# Side-chain substitutions in a minibinder against a HigA antidote protein

The target was a bacterial addiction module antidote protein of the HigA family, the antitoxin partner of a toxin-antitoxin pair.

Target sequence: MKKLKPVSPGELLLEEFLKPMAISRYRLAKEIEVPAQRIGDIVAGKRGVSADTDLRLCRFFGLSNGYWLRAQAAHDSELAERALGAQLQRIRPWSARPAPLAPRPKNTSLLRLNRHD

The site comprised the target's N-terminal loop, a helix bearing several glutamates, and a later helical stretch offering alanine and tyrosine surfaces. The binder was a helical miniprotein of 94 residues.

Starting binder sequence: DSPAERKRLLDAFRRLQRAGFLEFITDPGDLAGKAGAHERVKEKLREFKDVARDVTTPEDYAKLEPVFDKWAAGEITSQELVRELVEVLEEILA

Folding the sequences together gives this model.
């Protein structure tokens, strides 16, 4: 059976912003001064959202900067988790290890160097 | 179940997924936006429950109920709700 896919930034833009607000992709592209193909590619999932495009979209929709970058990060992180699966489990978390006894410098002059730097 | 019923279920779930995603990415400092997004999750969850009752067997629907209950009790976030529902749905539709 096919796995259910996470929501992409492009799907969110189309389904939760453009369609409900009756804004065409071409009008959006004009309003935020980007090529119409960029909007089309983002909606289709062929192009990620850059910081430049995030700022333009956030300005237009009245959202906090980074909105679309956060959506992209969440989407990409979920896909990466699914793809890595058991591979991630081979990585031992740092907090699950005994604390190492870090060697202490024998010479306290190193501590005074830190104060001068 | 039938292809049409499967599509109805998955479409309703997709709307819930988007609502949960909107809530997750809404700036925590935008309290009105967060509250509105949370209400949208409630609405889409109700719609999903209605479709699921109609198109799944009582046995399969019962697998979804613990997840709904945890969310309603505040024990899991809307993102955790969606993630757990994905697992149950993939099992039901396998």
């Amino acid at each position: 059976m096919k796995k259910l896919k996470p929501v992409s930034p492009g799907e969110l833009l189309l389904e939760e912003f453009l369609k409900p607000m009756a804004i065409s992709r071409y009008r959006l592209a004009k309003e935020i001064e980007v090529p119409a193909q960029r909007i089309g590619d983002i909606v289709a999932g062929k192009r990620g959202v850059s910081a430049d495009t995030d700022l333009r979209l956030c300005r237009f929709f009245g959202l906090s900067n980074g909105y679309w970058l956060r959506a992209q990060a969440a989407h990409d992180s979920e896909l990466a988790e699914r793809a890595l699966g058991a591979q991630l489990q081979r990585i031992r978390p740092w907090s699950a290890r005994p604390a190492p006894l870090a060697p202490r410098p024998k010479n306290t002059s190193l501590l005074r160097l830190n104060r001068h730097d | 179940d039938s292809p049409a019923e499967r599509k109805r279920l998955l479409d309703a779930f997709r709307r819930l997924q988007r609502a949960g995603f909107l809530e997750f990415i809404t700036d925590p400092g935008d309290l009105a936006g967060k509250a509105g997004a949370h209400e949208r999750v409630k609405e889409k969850l109700r719609e999903f429950k209605d479709v699921a009752r109609d198109v799944t067997t009582p046995e399969d629907y019962a697998k979804l109920e613990p997840v709904f209950d945890k969310w309603a009790a505040g024990e899991i976030t809307s993102q955790e709700l969606v993630r757990e529902l994905v697992e149950v749905l993939e099992e039901i539709l396998a």

Binder helix 1 ran across the site, from target Leu4 and Val7 past Glu11, Glu15 and Glu16 to Tyr67, Ala71 and Ala74, while helix 4 met the target's first few residues. All structures and effects on binding described here were computed, and none was measured in a laboratory. Each variant was made from and compared with the working design, meaning the best one so far.

Variant 1 combined R14K and E90N. Binder Arg14 had formed a salt bridge with target Glu11 and hydrogen bonds to the backbone of Lys5 and Pro6, while binder Glu90 had touched target Met1 and Lys3 and bonded to the Leu4 backbone. Predicted affinity decreased, and the starting design was retained. Lys14 made no stable contact, and Asn90 kept only target Met1. Lysine preserves charge but probably could not reproduce arginine's spread of hydrogen bonds, although either substitution may have contributed.

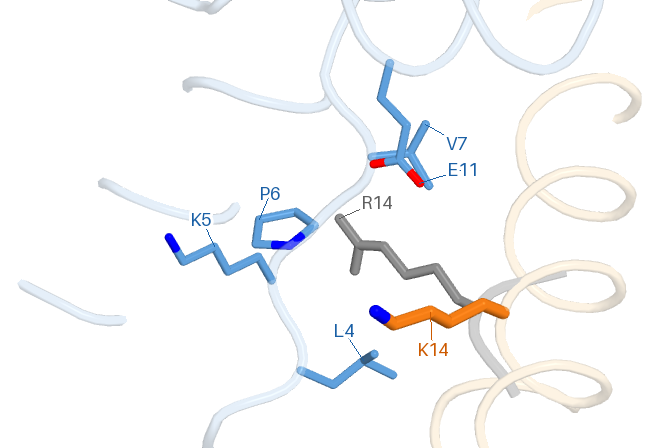
R14K beside target Leu4 to Val7 and Glu11, with the old side chain gray, the new one orange and target residues blue. Dashes in these pictures mark polar contacts in a single prediction; the discussion ignores those that don't recur across predictions.

Variant 2 carried F13I and R18M. Binder Phe13 had rested on target Leu4, and binder Arg18 had lain along target Val7 and Glu15 while forming salt bridges with Glu11 and Glu16. The pair was predicted to diminish binding greatly and was dropped. Ile13 still reached target Leu4, and Met18 touched target Val7, Glu11, Leu12 and Glu16. A neutral methionine cannot form salt bridges, so lost charge pairing was a likely cause.

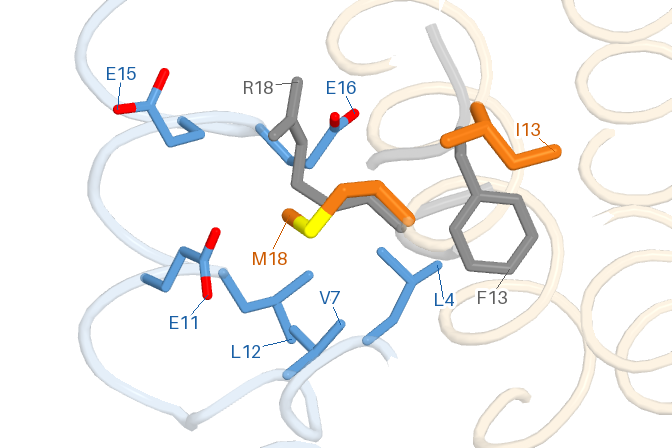
R18M and F13I with target Leu4, Val7, Glu11, Leu12, Glu15 and Glu16.

Variant 3 introduced R18P and E90D, replacing the binder arginine that paired with the target's glutamates and the binder glutamate that held its N-terminal loop. These changes were expected to hurt severely and were not kept. No reliable placement of the binder emerged. Proline lacks both a positive charge and the backbone amide hydrogen that a helix uses, so it may have distorted helix 1 as well as removing salt bridges.

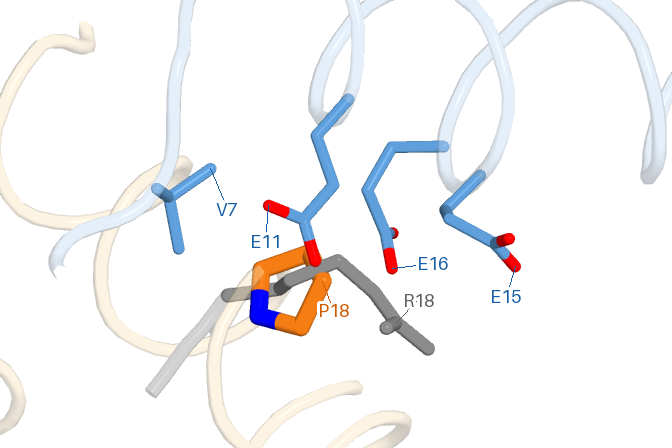
R18P with target Val7, Glu11, Glu15 and Glu16.

Variant 4 paired R40Q with L89W. Arg40, in binder helix 2, had only grazed target Glu16, and Leu89, in helix 4, had sat against target Leu4. Predicted affinity decreased sharply, leaving the working design unchanged. The modelled complex was too uncertain for contacts to be read. Tryptophan may have been too bulky beside target Leu4, but its effect could not be separated from the loss of charge at binder position 40.

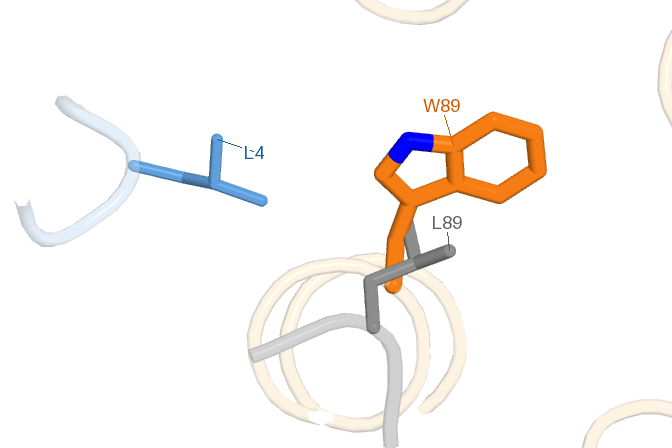
L89W near target Leu4, with the variant laid onto the earlier design's pose.

Variant 5 made the substitutions L22A and E90D. Leu22, in binder helix 1, had contacted target Leu12 and Glu16, and binder Glu90 had engaged target Met1, Lys3 and Leu4. Predicted affinity increased, and this became the working design. Ala22 merely brushed target Leu12 and Tyr67, and Asp90 retained only target Met1. Elsewhere, binder Gln17 gained contact with target Leu4, as did binder Val86 and Leu89 with target Met1. The shorter side chains may have let neighbouring residues settle closer to the target.

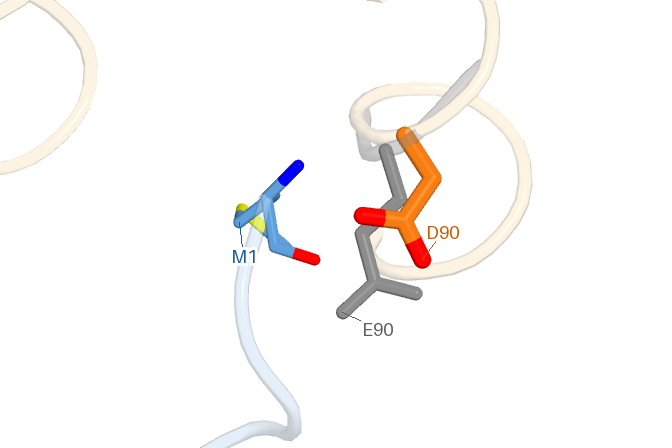
E90D near target Met1, with the old binder laid onto the new pose.

Variant 6 tested R18H and F21Y. Binder Arg18 had paired with target Glu11 and Glu16, and binder Phe21 had occupied a hydrophobic patch formed by target Val7, Leu12, Ala71 and Ala74. A large decrease in predicted affinity ruled the variant out. His18 hydrogen-bonded to target Glu11 but made no salt bridges. Tyr21 bonded to target Glu78 and left Leu12 and Ala71, suggesting that its hydroxyl drew the ring away from part of the patch.

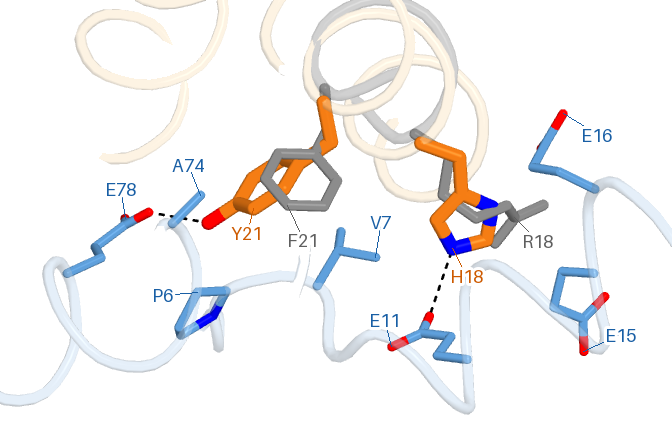
R18H and F21Y with target Pro6, Val7, Glu11, Glu15, Glu16, Ala74 and Glu78.

Variant 7 combined F21Q and F24L. Binder Phe21 had covered the hydrophobic patch, whereas binder Phe24 had only skimmed target Ala74. The combination was predicted to diminish binding and was set aside. Leu24 remained marginal. Gln21 touched target Val7 and hydrogen-bonded to the backbone of Val7 and Ala71, but these polar contacts apparently did not repay the loss of the ring's broad nonpolar surface.

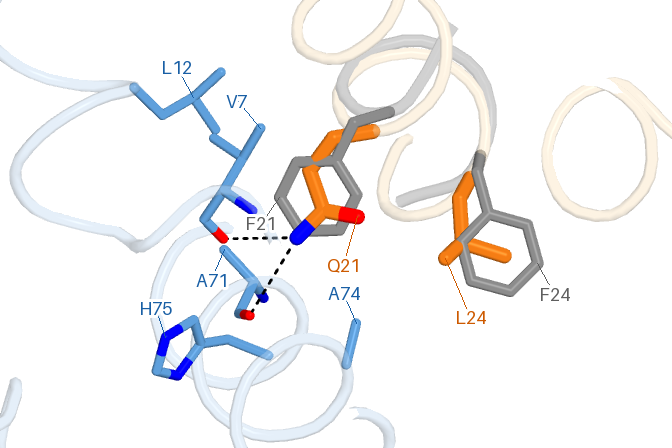
F21Q and F24L with target Val7, Leu12, Ala71, Ala74 and His75.

Variant 8 repeated F24L, this time with D90N. Binder Phe24 had been in faint contact with target Ala74, and binder Asp90 had leaned on target Met1. Predicted affinity was essentially unchanged, so the working design stayed. Leu24 had no lasting contact, while Asn90 kept target Met1 and added a hydrogen bond to the Lys2 backbone. Unless opposing effects cancelled, the ring at position 24 mattered little, which pointed to F21Q as the likelier problem in variant 7.

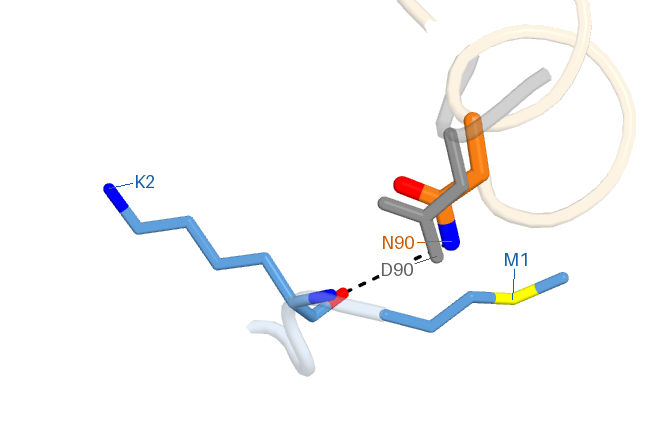
D90N with target Met1 and Lys2.

Variant 9 carried Q17W and T26F. Binder Gln17 had touched target Leu4 and Val7 and hydrogen-bonded to the Lys5 backbone, while Thr26, in a binder loop, had grazed target Tyr67. The pair was expected to hurt binding badly and was discarded. Trp17 lay against target Leu4, Lys5 and Pro6 without that hydrogen bond, and Phe26 found no stable partner. The binder shifted, losing the bonds from its Arg14 to target Pro6 and from its Ile25 to target Arg70, perhaps to make room for the indole ring.

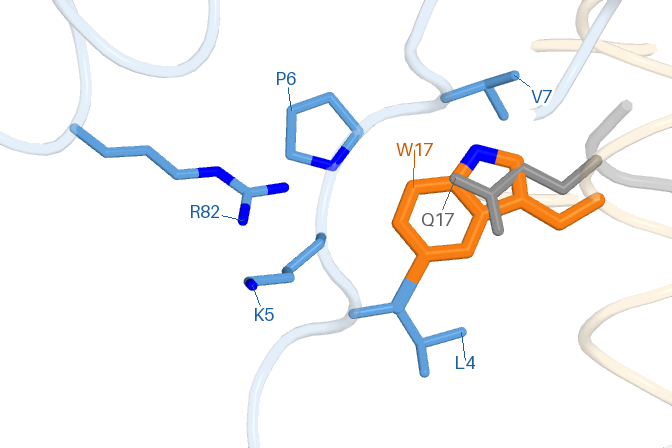
Q17W with target Leu4 to Val7 and Arg82.

Variant 10 introduced D27Y and A62E. Binder loop residue Asp27 had lightly touched target Ser64 and Arg70, and Ala62, in binder helix 3, had made no regular target contact. Predicted affinity stayed about level, and neither substitution was adopted. Tyr27 rested on target Ser64, while Glu62 remained unengaged. Extra contact at this edge of the site seemed to be worth little.

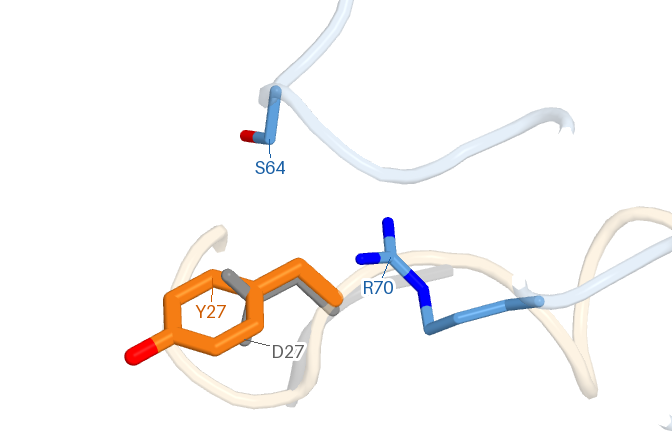
D27Y with target Ser64 and Arg70.

Variant 11 joined F21G to I25L. Binder Phe21 had filled the hydrophobic patch, and binder Ile25 had nestled against target Tyr67, Arg70 and Ala71, its backbone hydrogen-bonding to Arg70. Predicted affinity decreased steeply, and the variant was rejected. Leu25 preserved the isoleucine's contacts, but Gly21 kept none of the ring's. The uncovered patch was the likelier cause, possibly compounded by glycine's tendency to loosen helices.

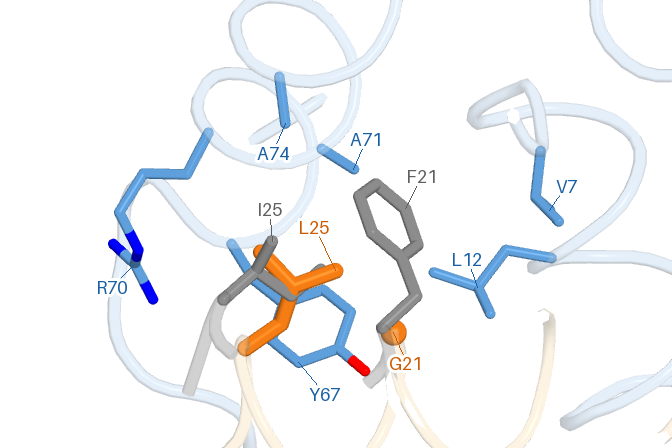
I25L and F21G with target Val7, Leu12, Tyr67, Arg70, Ala71 and Ala74.

Variant 12 tested Q17R and E47Q. Binder Gln17 had held target Leu4, Lys5 and Val7, whereas Glu47, in binder helix 2, had lacked a stable target contact. The changes were expected to hurt binding and were not retained. Arg17 kept the glutamine's contacts but came close to target Arg82, and binder Arg14 lost its backbone hydrogen bonds and salt bridge to the target. Charge repulsion and disturbance of this neighbour plausibly explained the result.

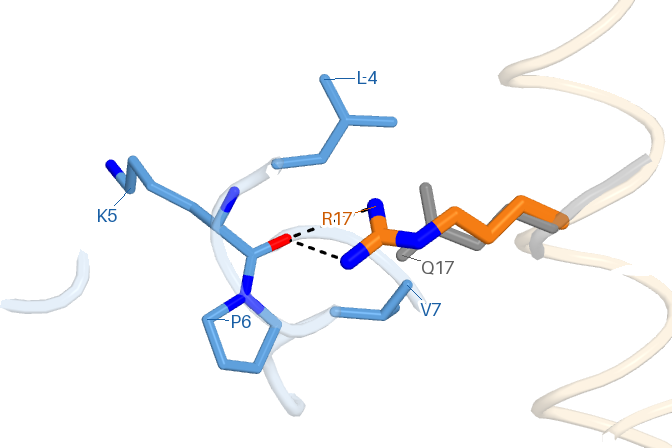
Q17R with target Leu4, Lys5, Pro6 and Val7.

Variant 13 combined R14W and R18E. Binder Arg14 had linked the target's loop backbone with Glu11, and binder Arg18 had bridged to target Glu11 and Glu16. Together the substitutions were predicted to diminish binding greatly, so both arginines stayed. Trp14 touched target Lys5, Val7 and Glu11 without polar bonds. Glu18 placed a negative charge near target Glu15 and Glu16, probably turning attraction into repulsion.

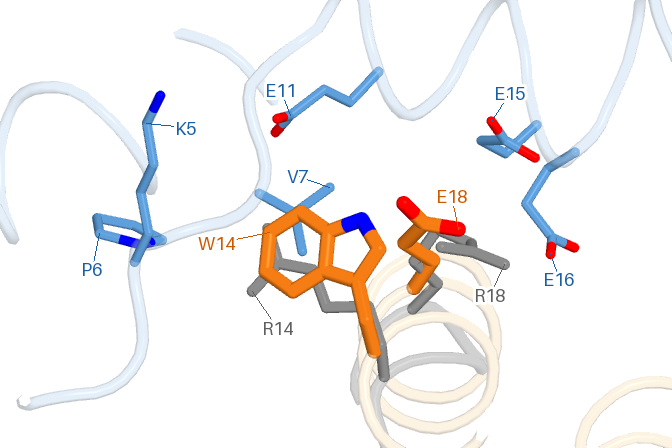
R18E and R14W with target Lys5 to Val7, Glu11, Glu15 and Glu16.

Variant 14 carried F21L and I25M. Binder Phe21 had spanned target Val7, Leu12, Ala71 and Ala74, with binder Ile25 alongside on target Tyr67, Arg70 and Ala71. The decrease in predicted affinity was large, and the working design stood. Met25 maintained the same partners, but Leu21 reached only target Val7 and Leu12. Hydrophobicity alone thus appeared insufficient at position 21, where the side chain probably also needed to reach the target's alanines.

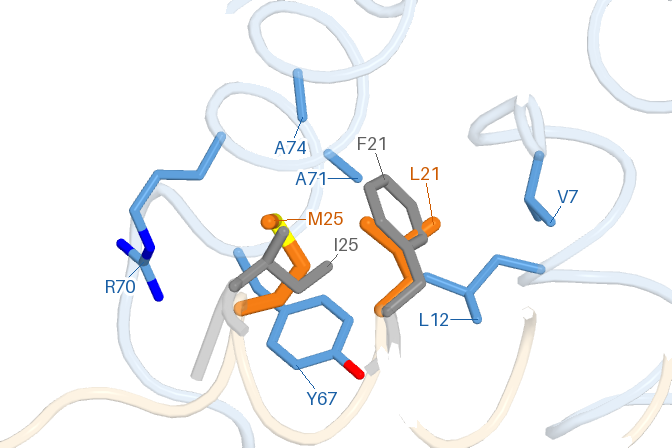
I25M and F21L with target Val7, Leu12, Tyr67, Arg70, Ala71 and Ala74.

Variant 15 paired Q17A with D30P. Binder Gln17 had bonded to the backbone of target Lys5 and touched Leu4 and Val7, while binder loop residue Asp30 had just brushed target Ser64. The pair was expected to hurt severely and was abandoned. No dependable binding arrangement was obtained, so contacts could not explain the result. Alanine cannot supply glutamine's side-chain hydrogen bond, and proline may separately have constrained the binder loop.

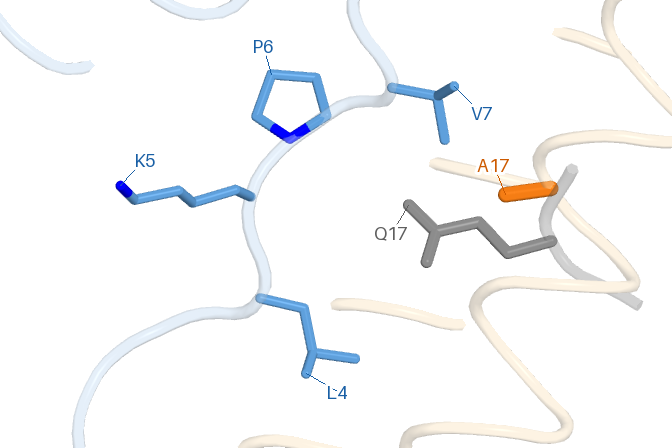
Q17A with target Leu4, Lys5, Pro6 and Val7.

Variant 16 introduced F13L and D90N. Binder Phe13 had contacted target Leu4, and binder Asp90 had contacted target Met1. This combination was predicted to boost binding and became the working design. Leu13 reached both target Met1 and Leu4, and Asn90 added a hydrogen bond to the backbone of target Met1. Because D90N had made no clear difference alongside F24L, the gain may have come from leucine's fit or from the two substitutions acting together.

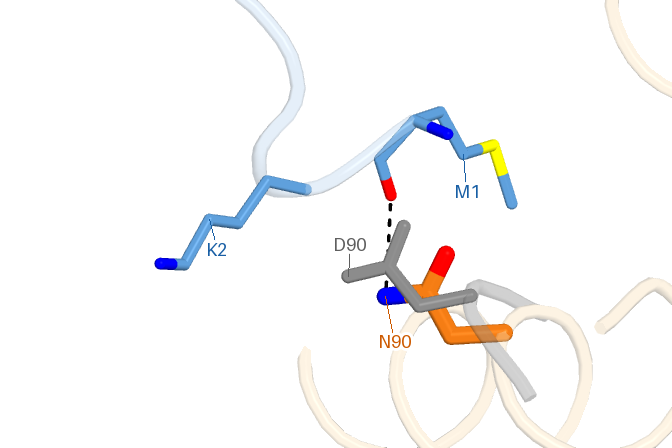
D90N beside target Met1 and Lys2.

Variant 17 made the substitutions D1M and R40H. Binder Asp1 had no persistent target contact, while binder Arg40 by then formed a salt bridge with target Glu16. Predicted affinity increased, and both were carried forward. The binder's new Met1 remained unengaged, and His40 hydrogen-bonded to target Glu16. Trading a salt bridge for a hydrogen bond did not obviously explain the gain.

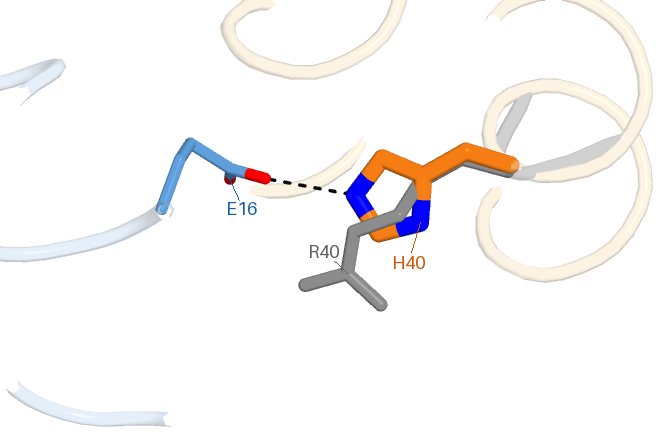
R40H with target Glu16.

Variant 17 was the best design overall, with a confidently modelled interface and a predicted affinity far above that of the start. It differed from the starting binder by D1M, F13L, L22A, R40H and E90N, the last reached by way of aspartate.

Final binder sequence: MSPAERKRLLDALRRLQRAGFAEFITDPGDLAGKAGAHEHVKEKLREFKDVARDVTTPEDYAKLEPVFDKWAAGEITSQELVRELVEVLNEILA

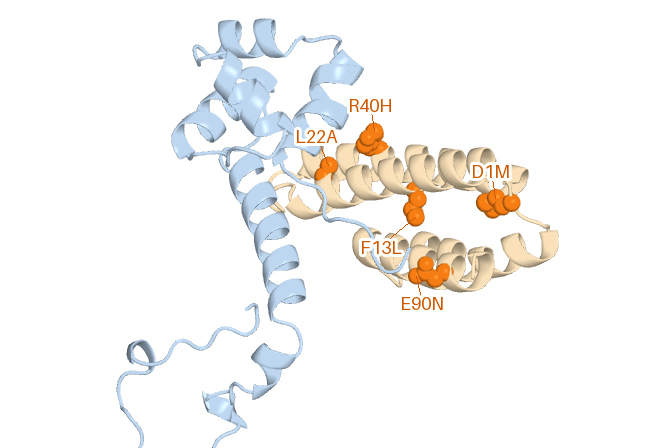
The whole final complex, with the target pale blue, the binder pale orange and side chains that differ from the start as orange spheres.

Against this target, the predictions favored an interface carried by binder helix 1, although paired substitutions left each position's role an inference. They favored arginines at 14 and 18 to meet target Glu11 and Glu16, with Arg14 and a neutral Gln17 hydrogen-bonding to the target's loop backbone. Phenylalanine at 21 was preferred for spanning target Val7, Leu12, Ala71 and Ala74, with a nonpolar Ile25 beside it on target Tyr67 and Arg70.

Around that core, the predictions favored modestly sized binder side chains: alanine at 22, histidine at 40, and Leu13, Val86, Leu89 and Asn90 around target Met1 and Leu4. Binder positions 24, 27 and 62 appeared tolerant. The predictions disfavored variants that replaced either core arginine, made position 17 bulky, positive or very small, gave position 21 a smaller or more polar side chain, introduced proline at 18 or 30, or placed tryptophan at 89.